Designing a minibinder for a GNAT-family N-acetylglutamate synthase

How does a small protein grip a surface where oily side chains lie among charged ones? Burying the first kind is favorable, but burying the second costs water contacts that new partners must replace. Our target, an N-acetylglutamate synthase from Thermoactinomycetaceae (possibly a single domain of it), poses this problem across a helix and neighboring strands. All structures here are computed, and every effect comes from a model's assessment of the predicted interface, not from an experiment.

Target sequence: MVIVRRAKPEDQGEIERLLREASLDDDGVDKHLEHFFVVEIPPADDETAQMVGAAGMEIYESCALLRSLVVARASWNGEVSWKLMQILLSYAEHLDLEEVYLFANGASPWLQEIGFESVSFDQLPDEIQELPHVDQLKDKGSPLVFRRESCLYH

Starting binder: NREEVERSIEELKELLDRIVEEASALKKPKTYRFEINVEGASDEELKKLFLRLGYIYTKYWEKFEEKYGDKKELAFDDELEDGKIKVYILVR

Predicted structure:
Amino acid sequence: MVIVRRAKPEDQGEIERLLREASLDDDGVDKHLEHFFVVEIPPADDETAQMVGAAGMEIYESCALLRSLVVARASWNGEVSWKLMQILLSYAEHLDLEEVYLFANGASPWLQEIGFESVSFDQLPDEIQELPHVDQLKDKGSPLVFRRESCLYH
Amino acid sequence: NREEVERSIEELKELLDRIVEEASALKKPKTYRFEINVEGASDEELKKLFLRLGYIYTKYWEKFEEKYGDKKELAFDDELEDGKIKVYILVR
Repeated sequence: MVIVRRAKPEDQGEIERLLREASLDDDGVDKHLEHFFVVEIPPADDETAQMVGAAGMEIYESCALLRSLVVARASWNGEVSWKLMQILLSYAEHLDLEEVYLFANGASPWLQEIGFESVSFDQLPDEIQELPHVDQLKDKGSPLVFRRESCLYH
Repeated sequence: NREEVERSIEELKELLDRIVEEASALKKPKTYRFEINVEGASDEELKKLFLRLGYIYTKYWEKFEEKYGDKKELAFDDELEDGKIKVYILVR
């Protein structure tokens, strides 16, 4: 059994460790930690909880940039990634955000099944285009958007 | 059927409301279990239902944080098994 919960201040170091081990950018975790979620295995009797995934978003007025989705083990990737995505998209809806952006390698059919669609870089909000780390994002993938109207669940 | 699912969603919310009210009295971590019968649901219907469950979780995280701050923690898991969505609610 794995559980999903909101990230807490004490999780910052472990989230950053998971990101570094996955060769992902760990900048900005401290600034956006309130918009992060973690997946963990609850402890057995004498063991500590084990964090097996984390993800968060950066929020800009009415949209978000989905960042830092990391899974600790390849064997957990599908299930843990879906749980994190489920929560992030639902959290964006809870915050009344119109659009959620991410950069991904374009060969991910499950993102398309969820409702993400390709957009060009110059269609991104100015706040995202002007990020200090935007060149790193562009090197890792192409921009995708999830629009609130794509997923109606009220 | 869809009416059964809607009733189950309302029952889940009633359970969560009770959990929010009762958590102050908990001395040890507690797991609550809830099931939603989704037999016959399409893949599209299941995806929408899981997103809807996620929305409920975020609303109750907000309620829980407002009442308990850092003193209590609410966590969720869900899974599809044998035509049922099994929801696990951990309070600690």

The binder lays its second helix against the target's helix around Ser90, and its second strand alongside the target's Val4. Each round mutates the parent sequence, the best design so far, and is compared with it. Mutations always refer to the binder.

Problem: What do L74W and A75T do together in the second strand?

Solution: The pair comes out behind in the prediction and is dropped. Leu74 only grazes the target's Arg5, while Ala75 rests on its Ile3. The mutant has no reliable pose, so crowding is only a guess, and neither mutation can be singled out.

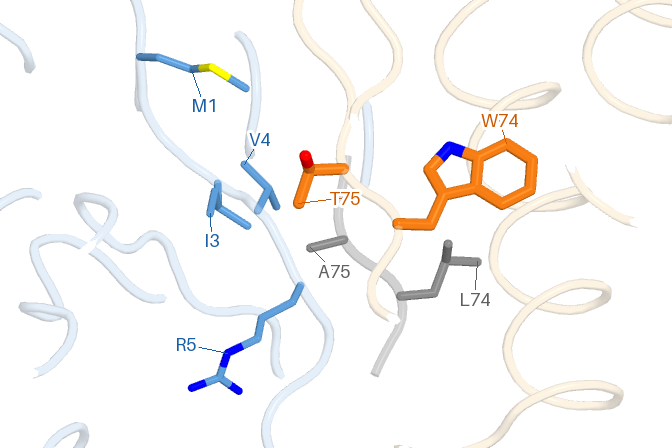
L74W and A75T near the target's Met1, Ile3, Val4 and Arg5, with old side chains gray, new ones orange and target residues blue. The close-ups each come from a single predicted structure, whose polar contacts are dashed; the text counts only contacts that most of the models share.

Problem: How does Y88K, in the third strand, fare?

Solution: It brings a large predicted gain and enters the parent sequence. Tyrosine and lysine both lie against the target's Met1, and the only new contact is a potentially repulsive approach between Glu79 of each chain. The contacts do not explain the gain.

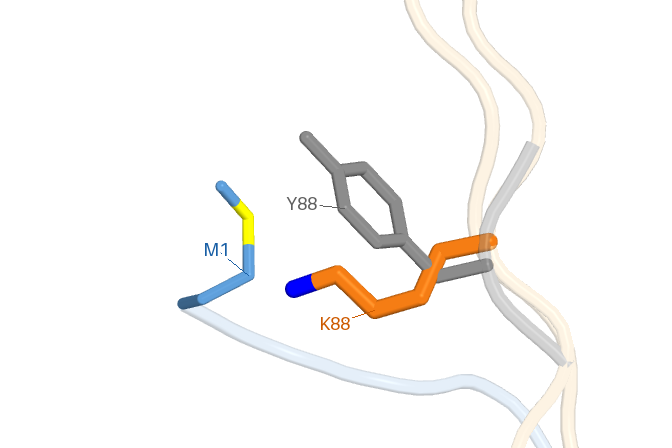
Y88K beside the target's Met1.

Problem: What follows from F76A in the second strand?

Solution: The modelled interaction gets much weaker, and Phe76 stays. Its backbone hydrogen-bonds to that of the target's Val4. Alanine could do the same, yet no dependable pose emerges, so the ring may help hold the strand in place.

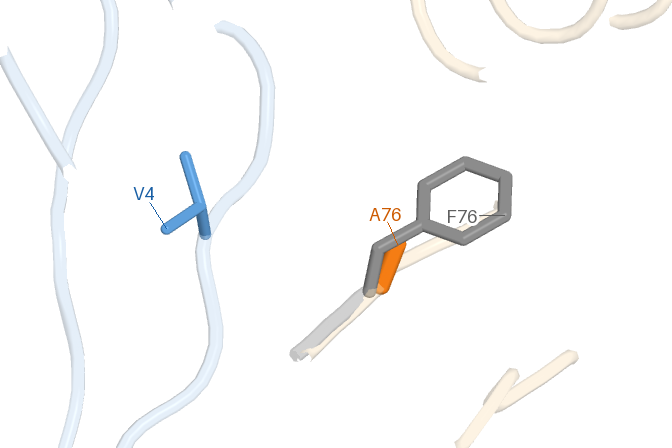
F76A beside the target's Val4.

Problem: Does shortening an acid in that strand, with E73D, matter?

Solution: It is predicted to be harmful and is discarded. Glu73 forms salt bridges with the target's Arg5 and Lys8, whereas aspartate keeps only Lys8. The extra carbon seems necessary to reach both.

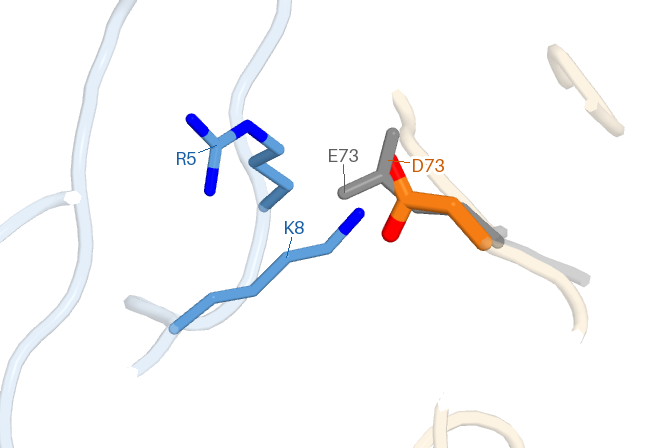
E73D with the target's Arg5 and Lys8.

Problem: What about R92T, at the end of the third strand?

Solution: The predicted loss is large, so Arg92 remains. Despite lying near the target's Arg5, it forms a salt bridge with the target's Glu40. Threonine lacks the charge and reach for this, a plausible cause, though its pose is too uncertain to inspect.

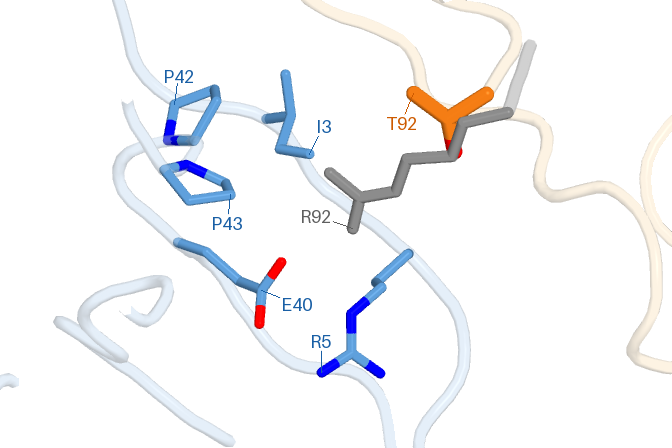
R92T near the target's Arg5, Glu40, Pro42 and Pro43.

Problem: What happens when F76A is combined with D77N?

Solution: This design falls behind in the prediction and is set aside. Ala76 keeps the backbone bond to the target's Val4. Asn77 trades a salt bridge with the target's Lys83 for hydrogen bonds to that residue and the Val2 backbone, while the binder's helix loses packing on the target's Trp82 and Leu89. The loss is smaller than with F76A alone, so Asn77 may partly compensate.

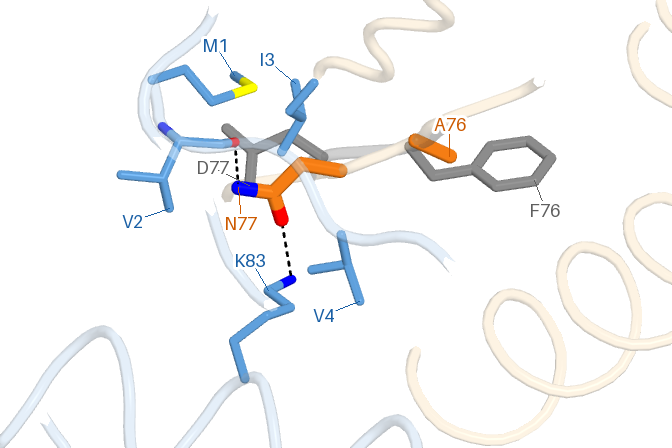
F76A and D77N with the target's Met1, Val2, Val4 and Lys83.

Problem: And if W61F, in the second helix, accompanies E73D?

Solution: Together they are predicted to be very harmful, and neither is kept. Trp61 covers the target's Val4, Arg5, Arg6, Phe37 and Ile87. Phenylalanine misses Val4, and Asp73 again misses Arg5. Since E73D alone costs less, the smaller ring probably adds to the damage.

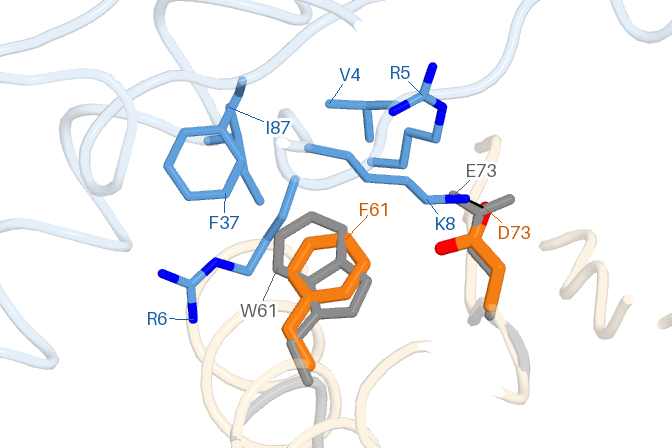
W61F and E73D with the target's Val4, Arg5, Arg6, Lys8, Phe37 and Ile87.

Problem: What comes of E14K in the first helix with Y57W in the second?

Solution: The pair comes out ahead in the prediction, and both join the parent sequence. Position 14 makes no lasting target contact, and either ring at 57 just brushes the target's Gln86 and Ile87. The binder's Glu79 gains a salt bridge to the target's Lys83, but the benefit cannot be assigned to either mutation.

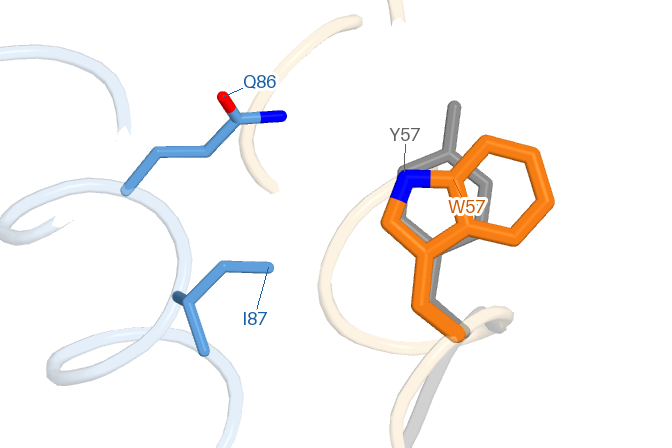
Y57W near the target's Gln86 and Ile87.

Problem: How does R52K, in the second helix, compare?

Solution: It is predicted to be harmless, but offers no gain and is not adopted. Arg52 has no stable partner in this comparison, and lysine only skims the target's Tyr153. Added packing of the binder's Tyr55 on Tyr153 seems to count for little.

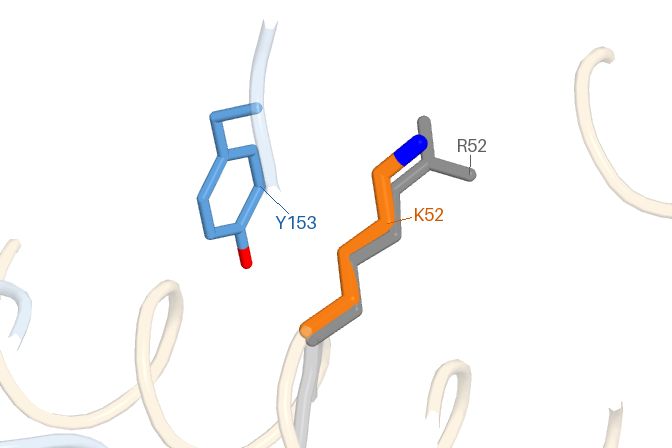
R52K near the target's Tyr153.

Problem: What does K48F do one helical turn earlier?

Solution: The modelled interaction is about unchanged, and Lys48 stays. The lysine shows no persistent contact here, and phenylalanine merely grazes the target's Glu149, presumably burying too little surface to matter.

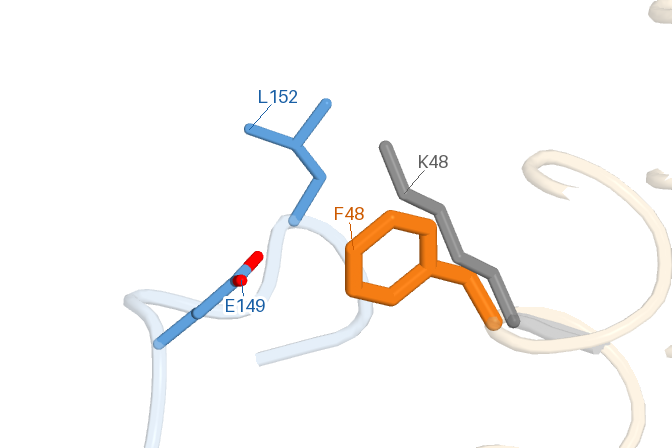
K48F near the target's Glu149 and Leu152.

Problem: What is the effect of T58H, further along this helix?

Solution: The modelled interaction gets stronger, and His58 is carried forward. Threonine touches the target's Tyr91 and His94. Histidine also reaches Phe37 and Ser90, and hydrogen-bonds to Ser90 and the backbones of Ile87 and Tyr91. A ring that both fills space and offers polar nitrogens appears to outweigh the lost bond between the binder's Leu51 backbone and the target's Ser90.

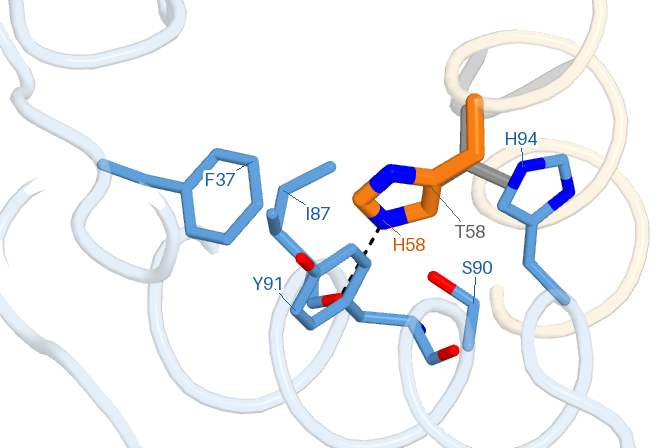
T58H among the target's Phe37, Ile87, Ser90, Tyr91 and His94.

Problem: Where does K88P leave the design?

Solution: It ends up behind in the prediction, so Lys88 is retained. Proline still touches the target's Met1, but the binder's Glu79 loses its bridge to the target's Lys83. Lacking a backbone NH, proline may distort the strand.

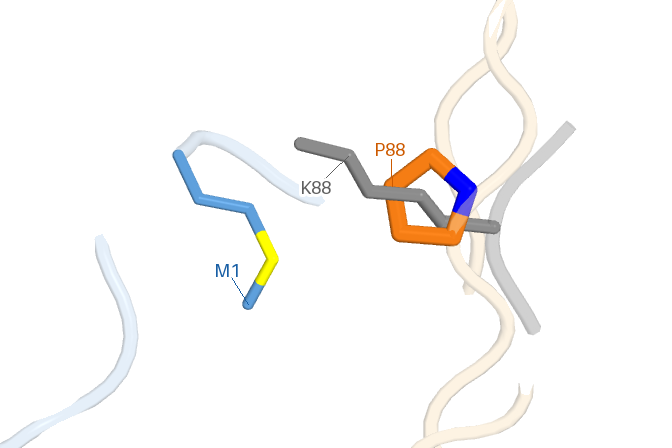
K88P beside the target's Met1.

Problem: What does a methyl group do in the second helix, with G54A?

Solution: The result is a predicted loss, and Gly54 stays. Glycine sits lightly against the target's Gln86, Ile87 and Ser90. Alanine packs against Ile87, but the binder's Lys47 and Phe50 lose the target's Ile114 and Trp82, respectively. The methyl may wedge the helices apart.

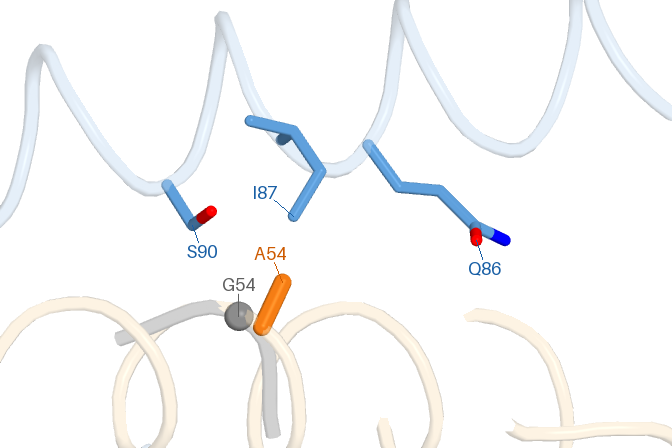
G54A facing the target's Gln86, Ile87 and Ser90.

Problem: How does an aromatic ring fare in the second strand, with E73F?

Solution: It comes out far behind in the prediction and is dropped. The ring lies against the target's Arg5 and Lys8, but both salt bridges vanish. Packing apparently cannot replace charge pairing here.

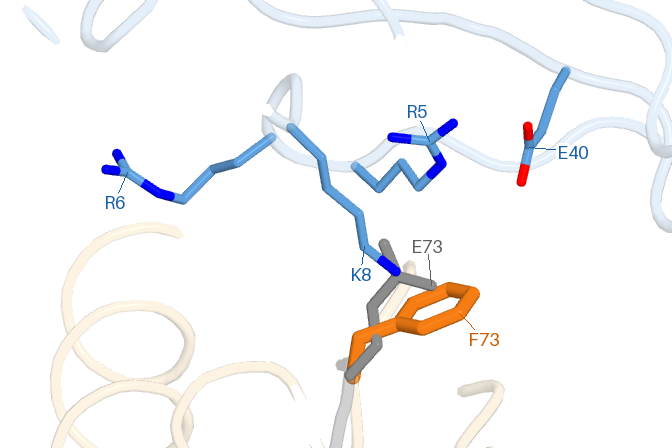
E73F near the target's Arg5, Arg6, Lys8 and Glu40.

Problem: What about E79H in the same strand?

Solution: The prediction hardly moves, so the parent sequence stands. The binder's Glu79 bridges to the target's Lys83 but also sits near the target's Glu79. Histidine contacts neither, so the lost attraction and relieved repulsion may cancel.

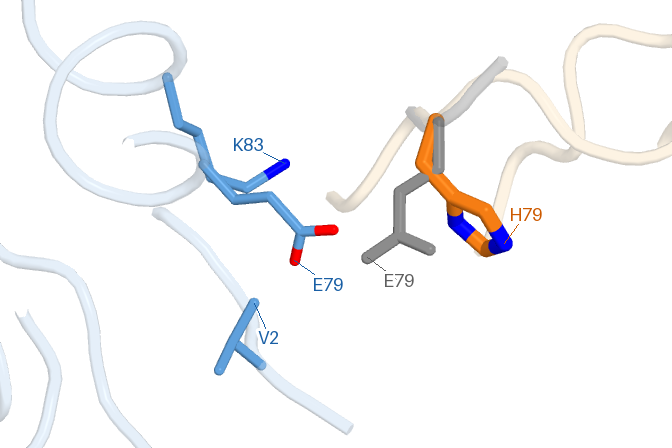
E79H near the target's Val2, Glu79 and Lys83.

Problem: What follows from H58S in the second helix?

Solution: A large predicted loss follows, and His58 is kept. Serine touches only the target's Tyr91 and His94, giving up the ring's hydrogen bonds and its reach to Phe37. Bonds regained by the binder's Leu51 and Glu62 do not seem to compensate. Like threonine, serine is probably too short.

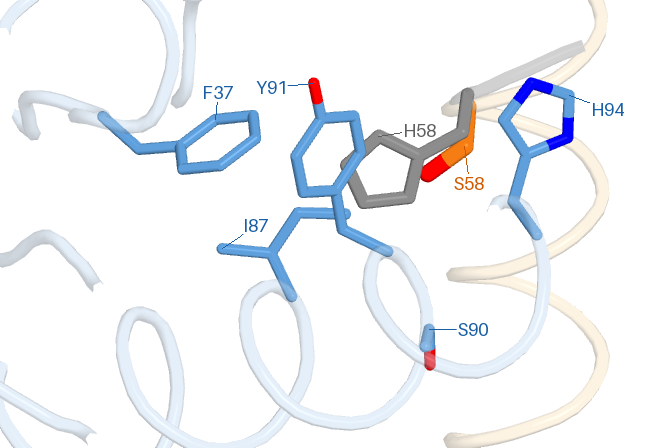
H58S among the target's Phe37, Ile87, Ser90, Tyr91 and His94.

Problem: What does reversing a charge with E73K do?

Solution: The modelled interaction weakens sharply, and Glu73 remains. Lysine finds a salt bridge with the target's Glu10, but loses those to Arg5 and Lys8 and puts a positive charge beside Arg5. All the variants here suggest a need for both negative charge and reach.

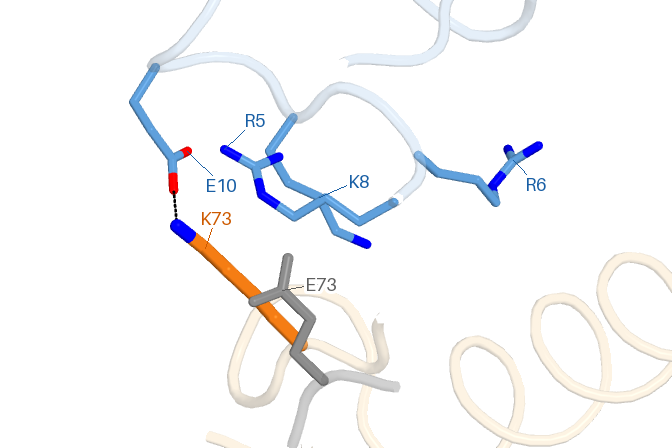
E73K near the target's Arg5, Arg6, Lys8 and Glu10.

The best design carries E14K, Y57W, T58H and Y88K. It comes out far ahead of the start in the prediction, with a confidently modelled interface.

Final binder: NREEVERSIEELKKLLDRIVEEASALKKPKTYRFEINVEGASDEELKKLFLRLGYIWHKYWEKFEEKYGDKKELAFDDELEDGKIKVKILVR

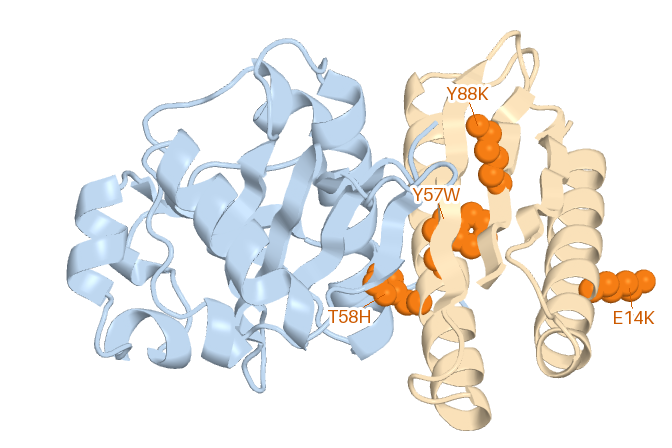
The final complex, with the target pale blue, the binder pale orange and side chains that differ from the start as orange spheres.

What does this target want? On the binder's helix, the predictions favor histidine at 58 to pack and hydrogen-bond around the target's Ser90 and Tyr91, glycine at 54 for a close approach, and probably tryptophan at 61 to span the target's Val4, Phe37 and Ile87. On the strands, they favor glutamate at 73 for the target's Arg5 and Lys8, arginine at 92 for its Glu40, phenylalanine at 76 where the backbones pair, and, for unclear reasons, lysine at 88. Lys14 and Trp57 are supported only as a pair, while 48, 52 and 79 tolerate the substitutions tried. The predictions argue against shrinking 58, 76 or 92, enlarging 54 or the 74–75 pair, putting proline at 88, and shortening, neutralizing or reversing the acid at 73.